# Nanobody edits against a DUF3006 domain-containing protein

The target was a DUF3006 domain-containing protein from Oceanobacillus iheyensis.

Target sequence: MKGIIDRFEKDFAVILVEEQQKEYVLQKSNLPTGCTINSVVQIDERNGQLHVTLDYQQKKQLQDKATALRKALLNKKNPSKLKRKK

Starting nanobody, numbered sequentially along the chain: QVQLVESGGGLVQAGGSLKVSCAASGRTFSSLSMAWFRQAPGKEREFVSGINSSGSTEYADSVKGRFTISRDNTKNTVSLQMDSLKPEDTAVYYCAATERYLVRLSPAELYDYWGQGTQVTVSS

Structure prediction before any mutation:
């Protein structure tokens, strides 16, 4: 499955996976060399372990989906009565 | 929003067994990463065991072979079976959860939702 690196938090990377509408959190040390914010990655889960590789394919489409997902996840943490639904 | 309620704590003799359970409210239970932490008086909160949405588990070294974490998606519960209990297992046991997929389950800062805790006391 494909993801995009959204941000780094301390020792962790947060990867957005649009297919699952989910954030994946893993250690920065488990990322391949050259990963930065907005890098596109392929994620393979085998026996409870994630294998992450860089993917240079259609980056723009996945970045657009990641932008929409970031917005959706922020709404889940901040119920609408506290945010700009006006 | 996820609400977590622990149950099953109590007093047990050393060498005995106890099962604690965590009930989660909400329709996202099967997608949660969940864990048990514990805190004894005067000590820092420590990781005990965790289970992610794929069913992958992690245990602290101090409890491996004695504790078993499991999840029941039909009852929306995560349970910790504690066998061969020792006085040093005495603590308040907290259930924690996040909607994120966690590879490492042990860092407490990764969890967004916390229960109120259940007391486990192991007498000599």
């Amino acid at each position: 499955m494909k993801g995009i690196i959204d941000r780094f938090e301390k020792d962790f990377a947060v990867i957005l996976v649009e297919e699952q509408q989910k954030e994946y959190v893993l250690q920065k040390s488990n990322l391949p060399t050259g990963c930065t914010i907005n890098s596109v990655v392929q994620i393979d889960e085998r026996n409870g372990q994630l294998h992450v590789t860089l993917d240079y394919q259609q980056k723009k489409q996945l970045q657009d989906k990641a932008t929409a997902l970031r917005k959706a996840l922020l709404n889940k943490k901040n119920p609408s009565k506290l945010k700009r639904k006006k | 929003q996820v609400q977590l309620v622990e149950s099953g704590g109590g007093l047990v003799q050393a060498g005995g067994s106890l099962k604690v359970s965590c009930a989660a409210s909400g329709r996202t239970f099967s997608s949660l990463s969940m864990a048990w932490f514990r805190q004894a008086p005067g000590k820092e909160r420590e990781f005990v065991s965790g289970i992610n949405s794929s069913g992958s588990t992690e245990y602290a070294d101090s409890v491996k072979g004695r504790f078993t974490i499991s999840r029941d998606n039909t009852k929306n519960t995560v349970s910790l079976q504690m066998d061969s209990l020792k006085p040093e297992d005495t603590a308040v046991y907290y259930c924690a959860a996040t909607e994120r997929y966690l590879v490492r389950l042990s860092p407490a800062e990764l969890y967004d939702y916390w229960g109120q805790g259940t007391q486990v006391t192991v007498s000599s």

All structures and binding outcomes here were computed, so treat them as plausible predictions rather than measurements.

## Trial 1: R100->M

R100->M was predicted to weaken binding greatly. In the starting binder, this CDR3 arginine formed a salt bridge with target E9 and lay against target E23 and V25, despite the like charge of target R7 nearby. Methionine offered a long, flexible chain without the charge, and the variant could not be placed reliably, which suggested that the charge mattered.

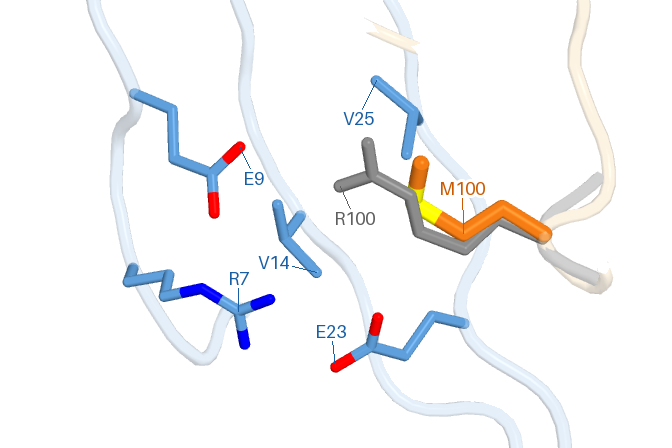
R100->M overlaid on the earlier pose, with the old side chain gray, the new one orange, and target R7, E9, V14, E23 and V25 blue. In every panel, a dashed line is a polar contact in that particular model; the text counts only contacts that most of the models share.

## Trial 2: S31->T/Y101->I

Carrying S31->T/Y101->I, the binder formed a much weaker predicted interaction than the incumbent, still the starting design. In CDR3, isoleucine kept the tyrosine's backbone hydrogen bonds to target E23 and V25 and its contact with K22 and Y24, but lost the packing against target L50 and the hydrogen bond to E45. In CDR1, threonine lost the backbone hydrogen bond to target K22. Either edit could have been responsible.

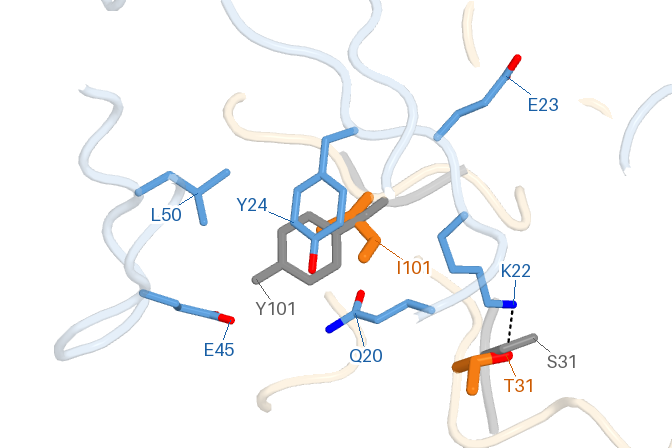
Y101->I and S31->T with target Q20, K22, E23, Y24, E45 and L50.

## Trial 3: S31->T/R100->L

Relative to the incumbent, S31->T/R100->L was expected to be highly detrimental to binding. No dependable binding geometry emerged, so the new contacts were unknown. Leucine, like methionine, could not replace the salt bridge to target E9, a plausible cause, although S31->T may have contributed.

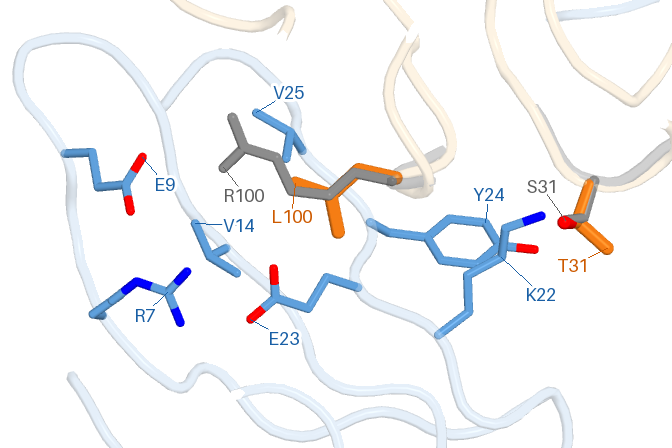
R100->L and S31->T overlaid on the earlier pose, near target R7, E9, K22, E23 and V25.

## Trial 4: S53->E

For S53->E, the computed call was better binding. The CDR2 serine had only grazed target K22, whereas glutamate lay against that lysine and formed a salt bridge with it. The extra reach and complementary charge probably turned a marginal contact into a useful one. This design became the incumbent.

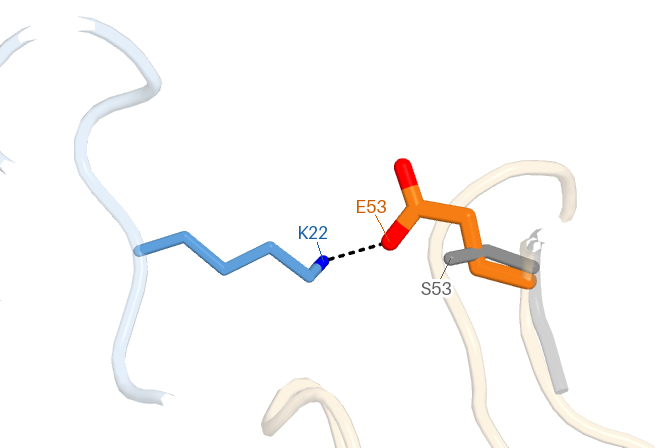
S53->E beside target K22.

## Trial 5: R104->N

The sequence containing R104->N was modelled as binding about as tightly as the incumbent. The CDR3 arginine had rested against target Q27 and hydrogen-bonded to it, and asparagine kept the contact while bonding to that residue's backbone. Binder S54 gained a hydrogen bond to target E45, while binder E53 lost its packing against target K22. The charge at 104 appeared dispensable, but the edit was not kept.

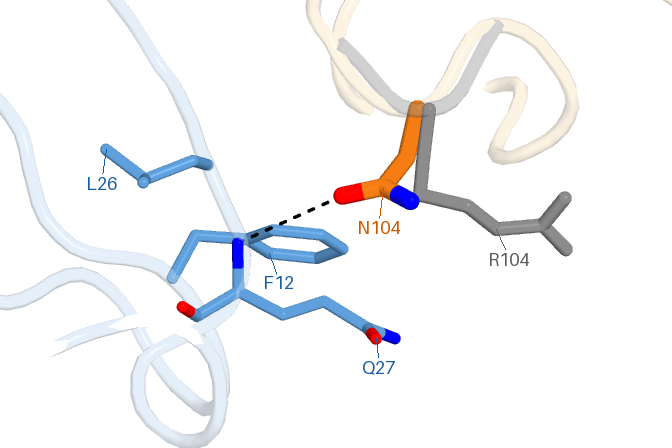
R104->N with target F12, L26 and Q27, the old binder overlaid on the new pose.

## Trial 6: Y101->V/P107->D

With Y101->V/P107->D applied, the hold on the target was expected to weaken. Valine preserved the incumbent's contacts with target K22 and Y24 and backbone bonds to E23 and V25. Further along CDR3, aspartate replaced proline against target F12, which binder E109 now also contacted.

Binder S31 and E99, however, lost their backbone hydrogen bonds to target K22, and binder E53 lost its packing there. The smaller residue at 101 may have unsettled its neighbours, or a carboxylate may have suited the aromatic ring poorly.

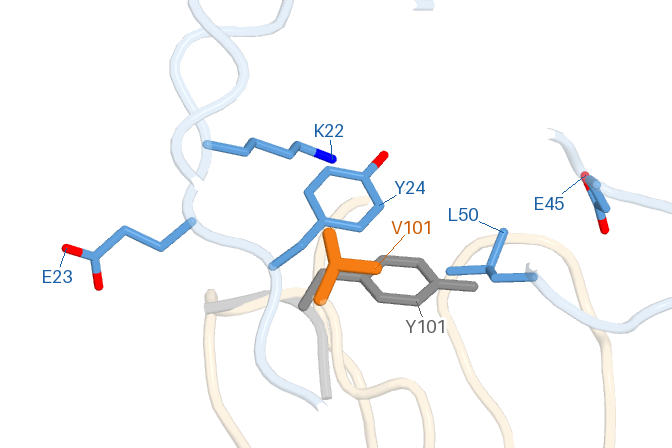
Y101->V with target K22, E23, Y24, E45 and L50.

## Trial 7: R100->V

R100->V sharply weakened predicted binding, and no trustworthy complex resulted. Short, branched valine had neither the arginine's charge for target E9 nor its long stem to lay across target E23 and V25. With methionine and leucine faring similarly, hydrophobic contact alone seemed insufficient here.

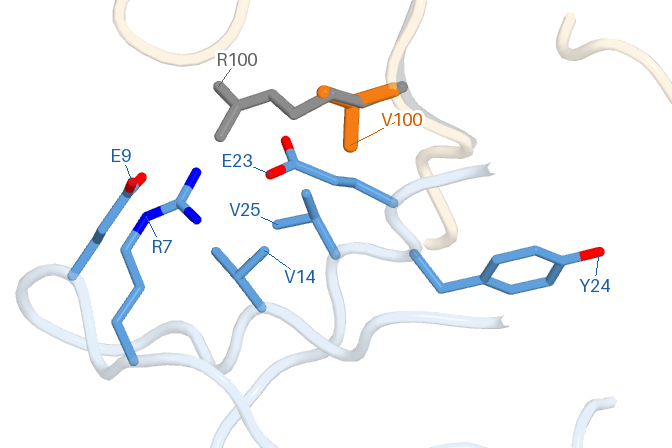
R100->V overlaid on the earlier pose, near target R7, E9, E23 and V25.

## Trial 8: V103->T

With V103->T, the binder's predicted interaction roughly matched the incumbent's. Threonine, close to valine in shape, retained this CDR3 position's backbone pairing with target V25 and its contacts with target L26 and L50. It added a hydrogen bond to the V25 backbone, perhaps only repaying the cost of removing water from its hydroxyl. Valine stayed.

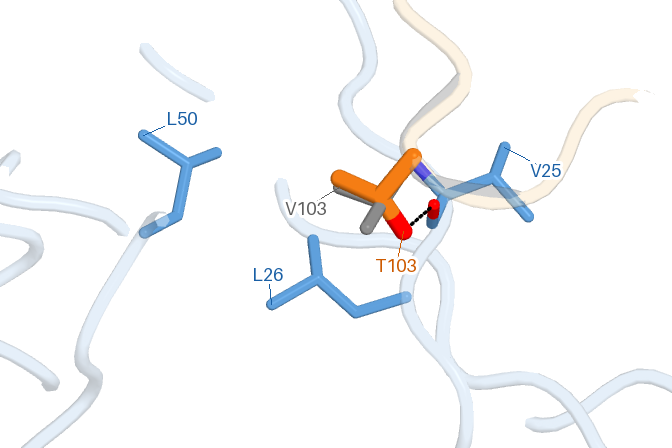
V103->T with target V25, L26 and L50.

## Trial 9: L110->R

L110->R was predicted to be very harmful to binding relative to the incumbent. The CDR3 leucine had sat against target F12 and V25, and arginine kept both contacts while adding a salt bridge to target E9. Meanwhile, target K22 lost its packing with binder E53 and its backbone hydrogen bond with binder E99. Placing a charge on a hydrophobic patch may have cost more than the new bridge returned.

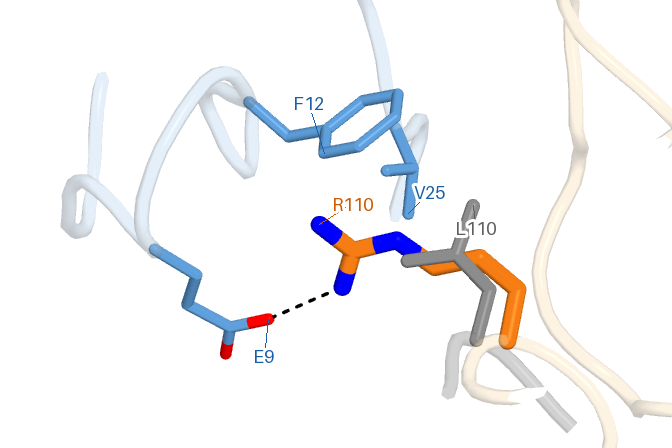
L110->R with target E9, F12 and V25.

## Trial 10: L102->F

The computed verdict on L102->F was far worse binding. This CDR3 leucine had leaned on target V25, and with phenylalanine the binder's placement became uncertain. Both side chains were hydrophobic, so the larger, rigid ring probably fitted poorly, though no contacts were available to confirm that.

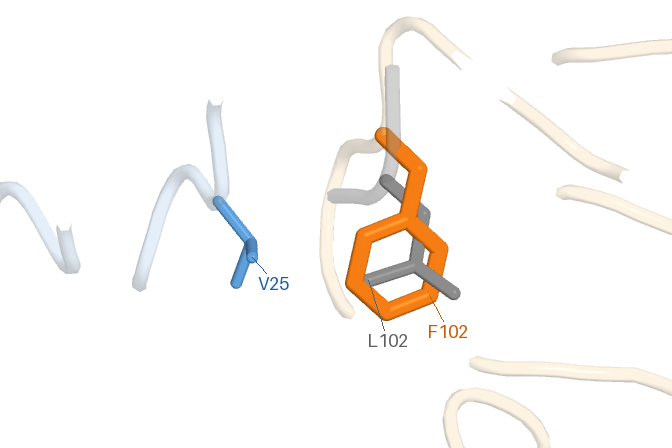
L102->F beside target V25.

## Trial 11: S31->T/R104->Y

The sequence containing S31->T/R104->Y was predicted to bind more loosely. Threonine kept the backbone hydrogen bond to target K22 this time, while tyrosine stayed against target Q27 without the arginine's hydrogen bond. Binder E53 lost its packing against target K22, and binder E99 its backbone bond to it. These losses offered an explanation, but could not be assigned to one edit.

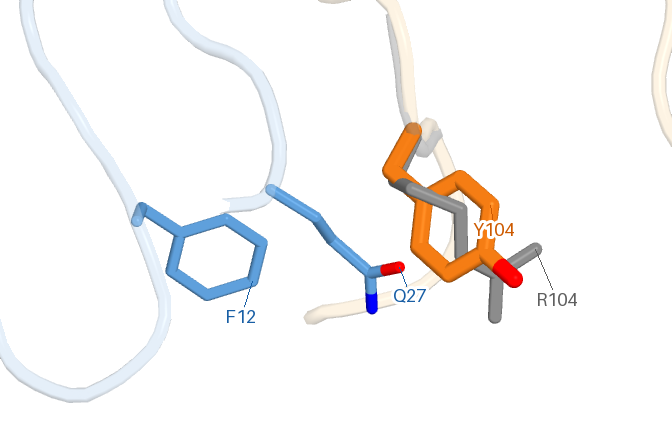
R104->Y with target F12 and Q27, the old binder overlaid on the new pose.

## Trial 12: S54->T/L110->I

When S54->T/L110->I was applied, the modelled interaction weakened greatly. In CDR2, threonine only brushed target E45, as serine had. Isoleucine lost the leucine's contacts with target F12 and V25, binder R100 lost its salt bridge to target E9, and binder E53 its packing against target K22. Branching closer to the backbone at 110 may have disturbed CDR3, although that edit was not tested alone.

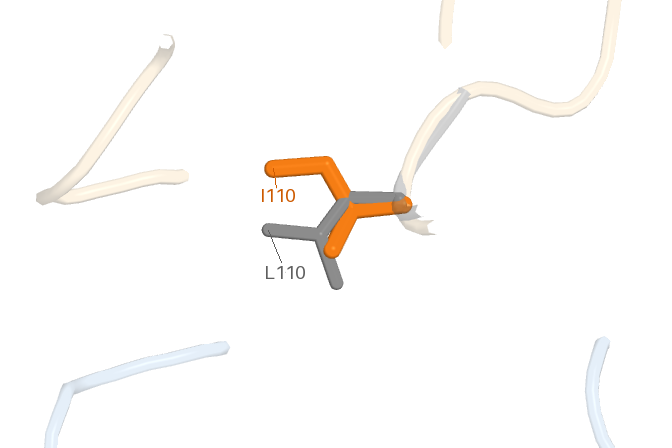
L110->I, the old binder overlaid on the new pose, with no target residue near enough to draw.

## Trial 13: L110->V

L110->V weakened binding in the prediction. Valine still touched target F12 but no longer reached target V25. Together with the arginine and isoleucine variants, this suggested that the position needed both leucine's shape and its nonpolar character.

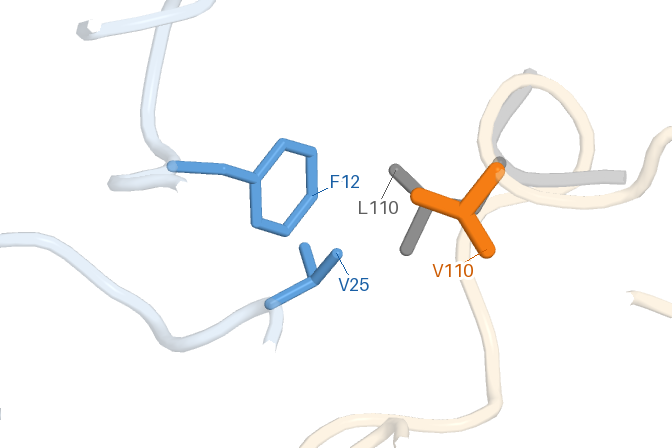
L110->V with target F12 and V25.

## Trial 14: Y101->V/E109->K

Carrying Y101->V/E109->K, the binder had a far weaker computed interaction than the incumbent. Valine again kept the contacts along target K22 to V25. In CDR3, glutamate 109 had skimmed target F12, whereas lysine settled against it and brought a positive charge near target K10.

Binder E53 lost both its packing and its salt bridge with target K22, and binder S31 lost its backbone bond there. Charge repulsion and the missing bridge could explain a larger drop than in the other Y101->V trial.

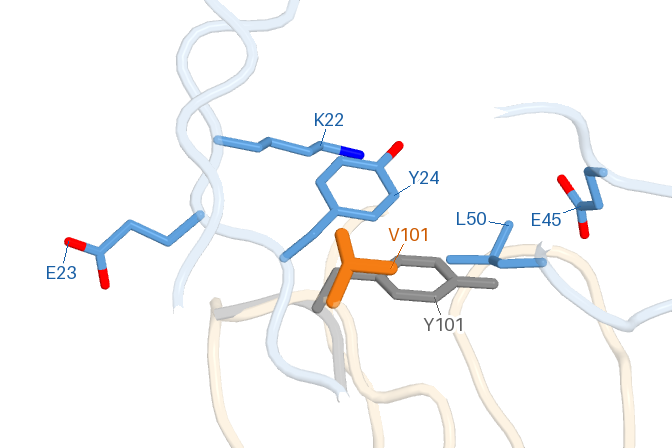
Y101->V among target K22, E23, Y24, E45 and L50.

## Trial 15: S56->L/E99->R

Relative to the incumbent, S56->L/E99->R was predicted to benefit binding. The CDR2 serine had made no consistent contact, but leucine reached target G48 and Q49. In CDR3, arginine kept the glutamate's backbone hydrogen bond to target K22 while reversing the charge.

Elsewhere, binder R100 traded packing against target E23 for a salt bridge with it, binder Y101 hydrogen-bonded to the backbone of target G48, and binder R104 gained contact with target F12. Binder E53 lost its packing against target K22, and binder V103 its backbone pairing with target V25. The broader footprint and extra bridge plausibly outweighed those losses, though neither edit could be credited alone. Both joined E53 in the new incumbent.

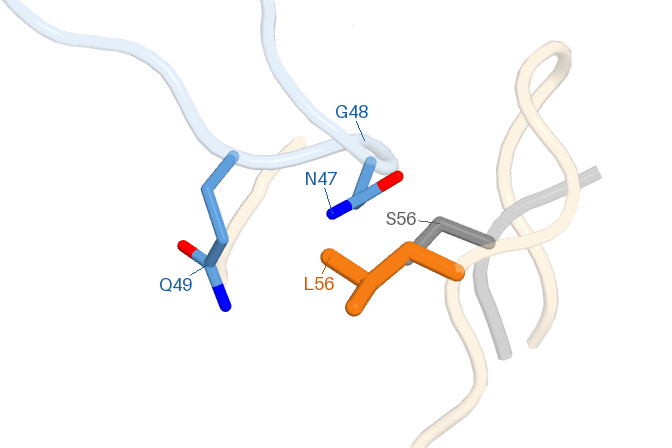
S56->L with target N47, G48 and Q49.

## Trial 16: L102->R

For L102->R, the prediction was much worse binding. Leucine had still rested on target V25, and the arginine variant found no convincing docked arrangement. Since an aromatic and a charged replacement had both fared badly, this site seemed to want a compact aliphatic side chain.

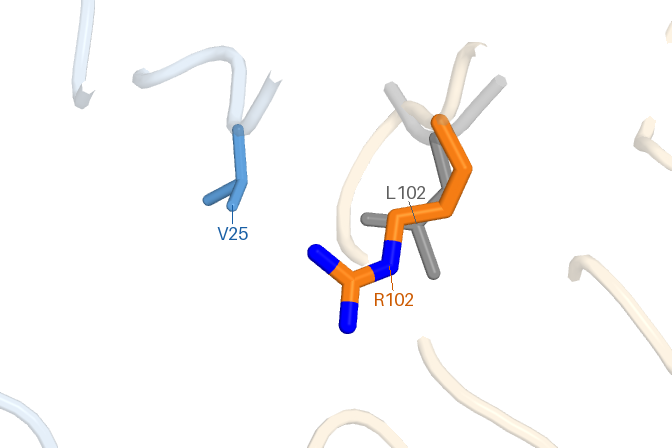
L102->R beside target V25.

## Trial 17: R100->L/R104->D

The sequence containing R100->L/R104->D bound far more loosely in the model, and the binder shifted on the target. Leucine touched target E23 and V25 but could not form the salt bridges to E9 and E23. Aspartate gave up target F12 and scarcely reached Q27, while binder Y101 switched its hydrogen bond from target G48 to E45. The earlier results at 100 made the lost bridges a likely cause, with the shorter side chain at 104 possibly adding to it.

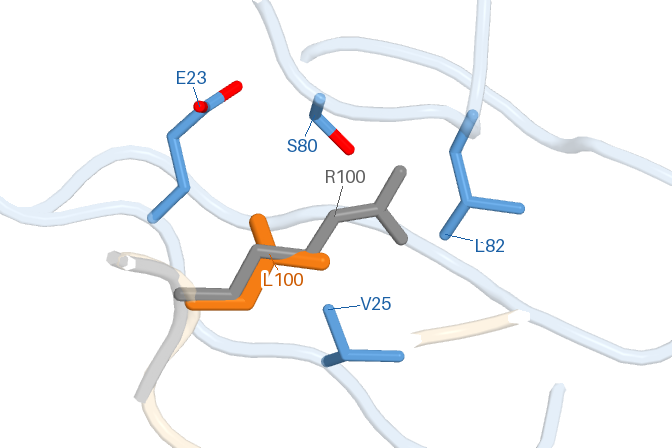
R100->L with target E23, V25, S80 and L82, the old binder overlaid on the new pose.

## Trial 18: S54->R

With S54->R applied, binding was expected to weaken. Serine had made only glancing contact with target E45 and G48, and arginine formed a salt bridge with E45. However, binder Y101 lost its hydrogen bond to the backbone of target G48 and its contact with target L50. The bulky arginine may have gained its bridge at the tyrosine's expense, and the incumbent stayed.

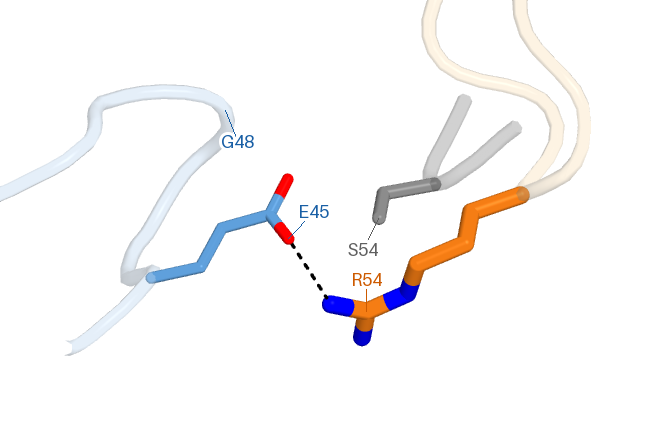
S54->R with target E45 and G48.

## The final design and what this target wants

The best design overall carried S53->E/S56->L/E99->R. It was predicted to bind far better than the starting nanobody, with a confidently modelled interface.

Final sequence: QVQLVESGGGLVQAGGSLKVSCAASGRTFSSLSMAWFRQAPGKEREFVSGINESGLTEYADSVKGRFTISRDNTKNTVSLQMDSLKPEDTAVYYCAATRRYLVRLSPAELYDYWGQGTQVTVSS

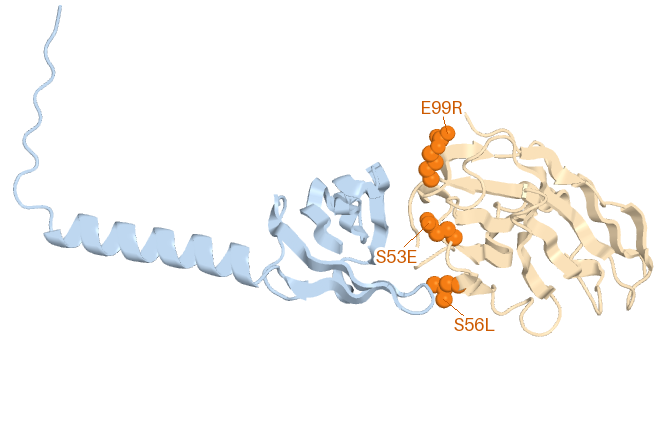
The whole final complex, with the target pale blue, the binder pale orange, and side chains that differ from the start as orange spheres.

The predictions favored a CDR3 running along the target strand from K22 to V25. Binder position 100 wanted arginine, which bridged target E9 and E23. Binder Y101 paired its backbone with that strand while reaching target G48 and L50, and every variant with a smaller residue there fared worse, though always alongside another edit. Leucine was preferred at binder 102 and 110, both against target V25, while binder P107 and R104 covered target F12. There was some freedom at 103 and 104, which accepted threonine and asparagine respectively.

Around that core, the predictions favored glutamate at binder 53 opposite target K22, and leucine at 56 against target G48 and Q49 in combination with arginine at 99. They disfavored hydrophobic replacements at binder 100, larger residues at 102, arginine or beta-branched residues at 110, arginine at 54, and possibly lysine at 109 near target K10. New salt bridges were best avoided when they came at the cost of contacts the binder already had.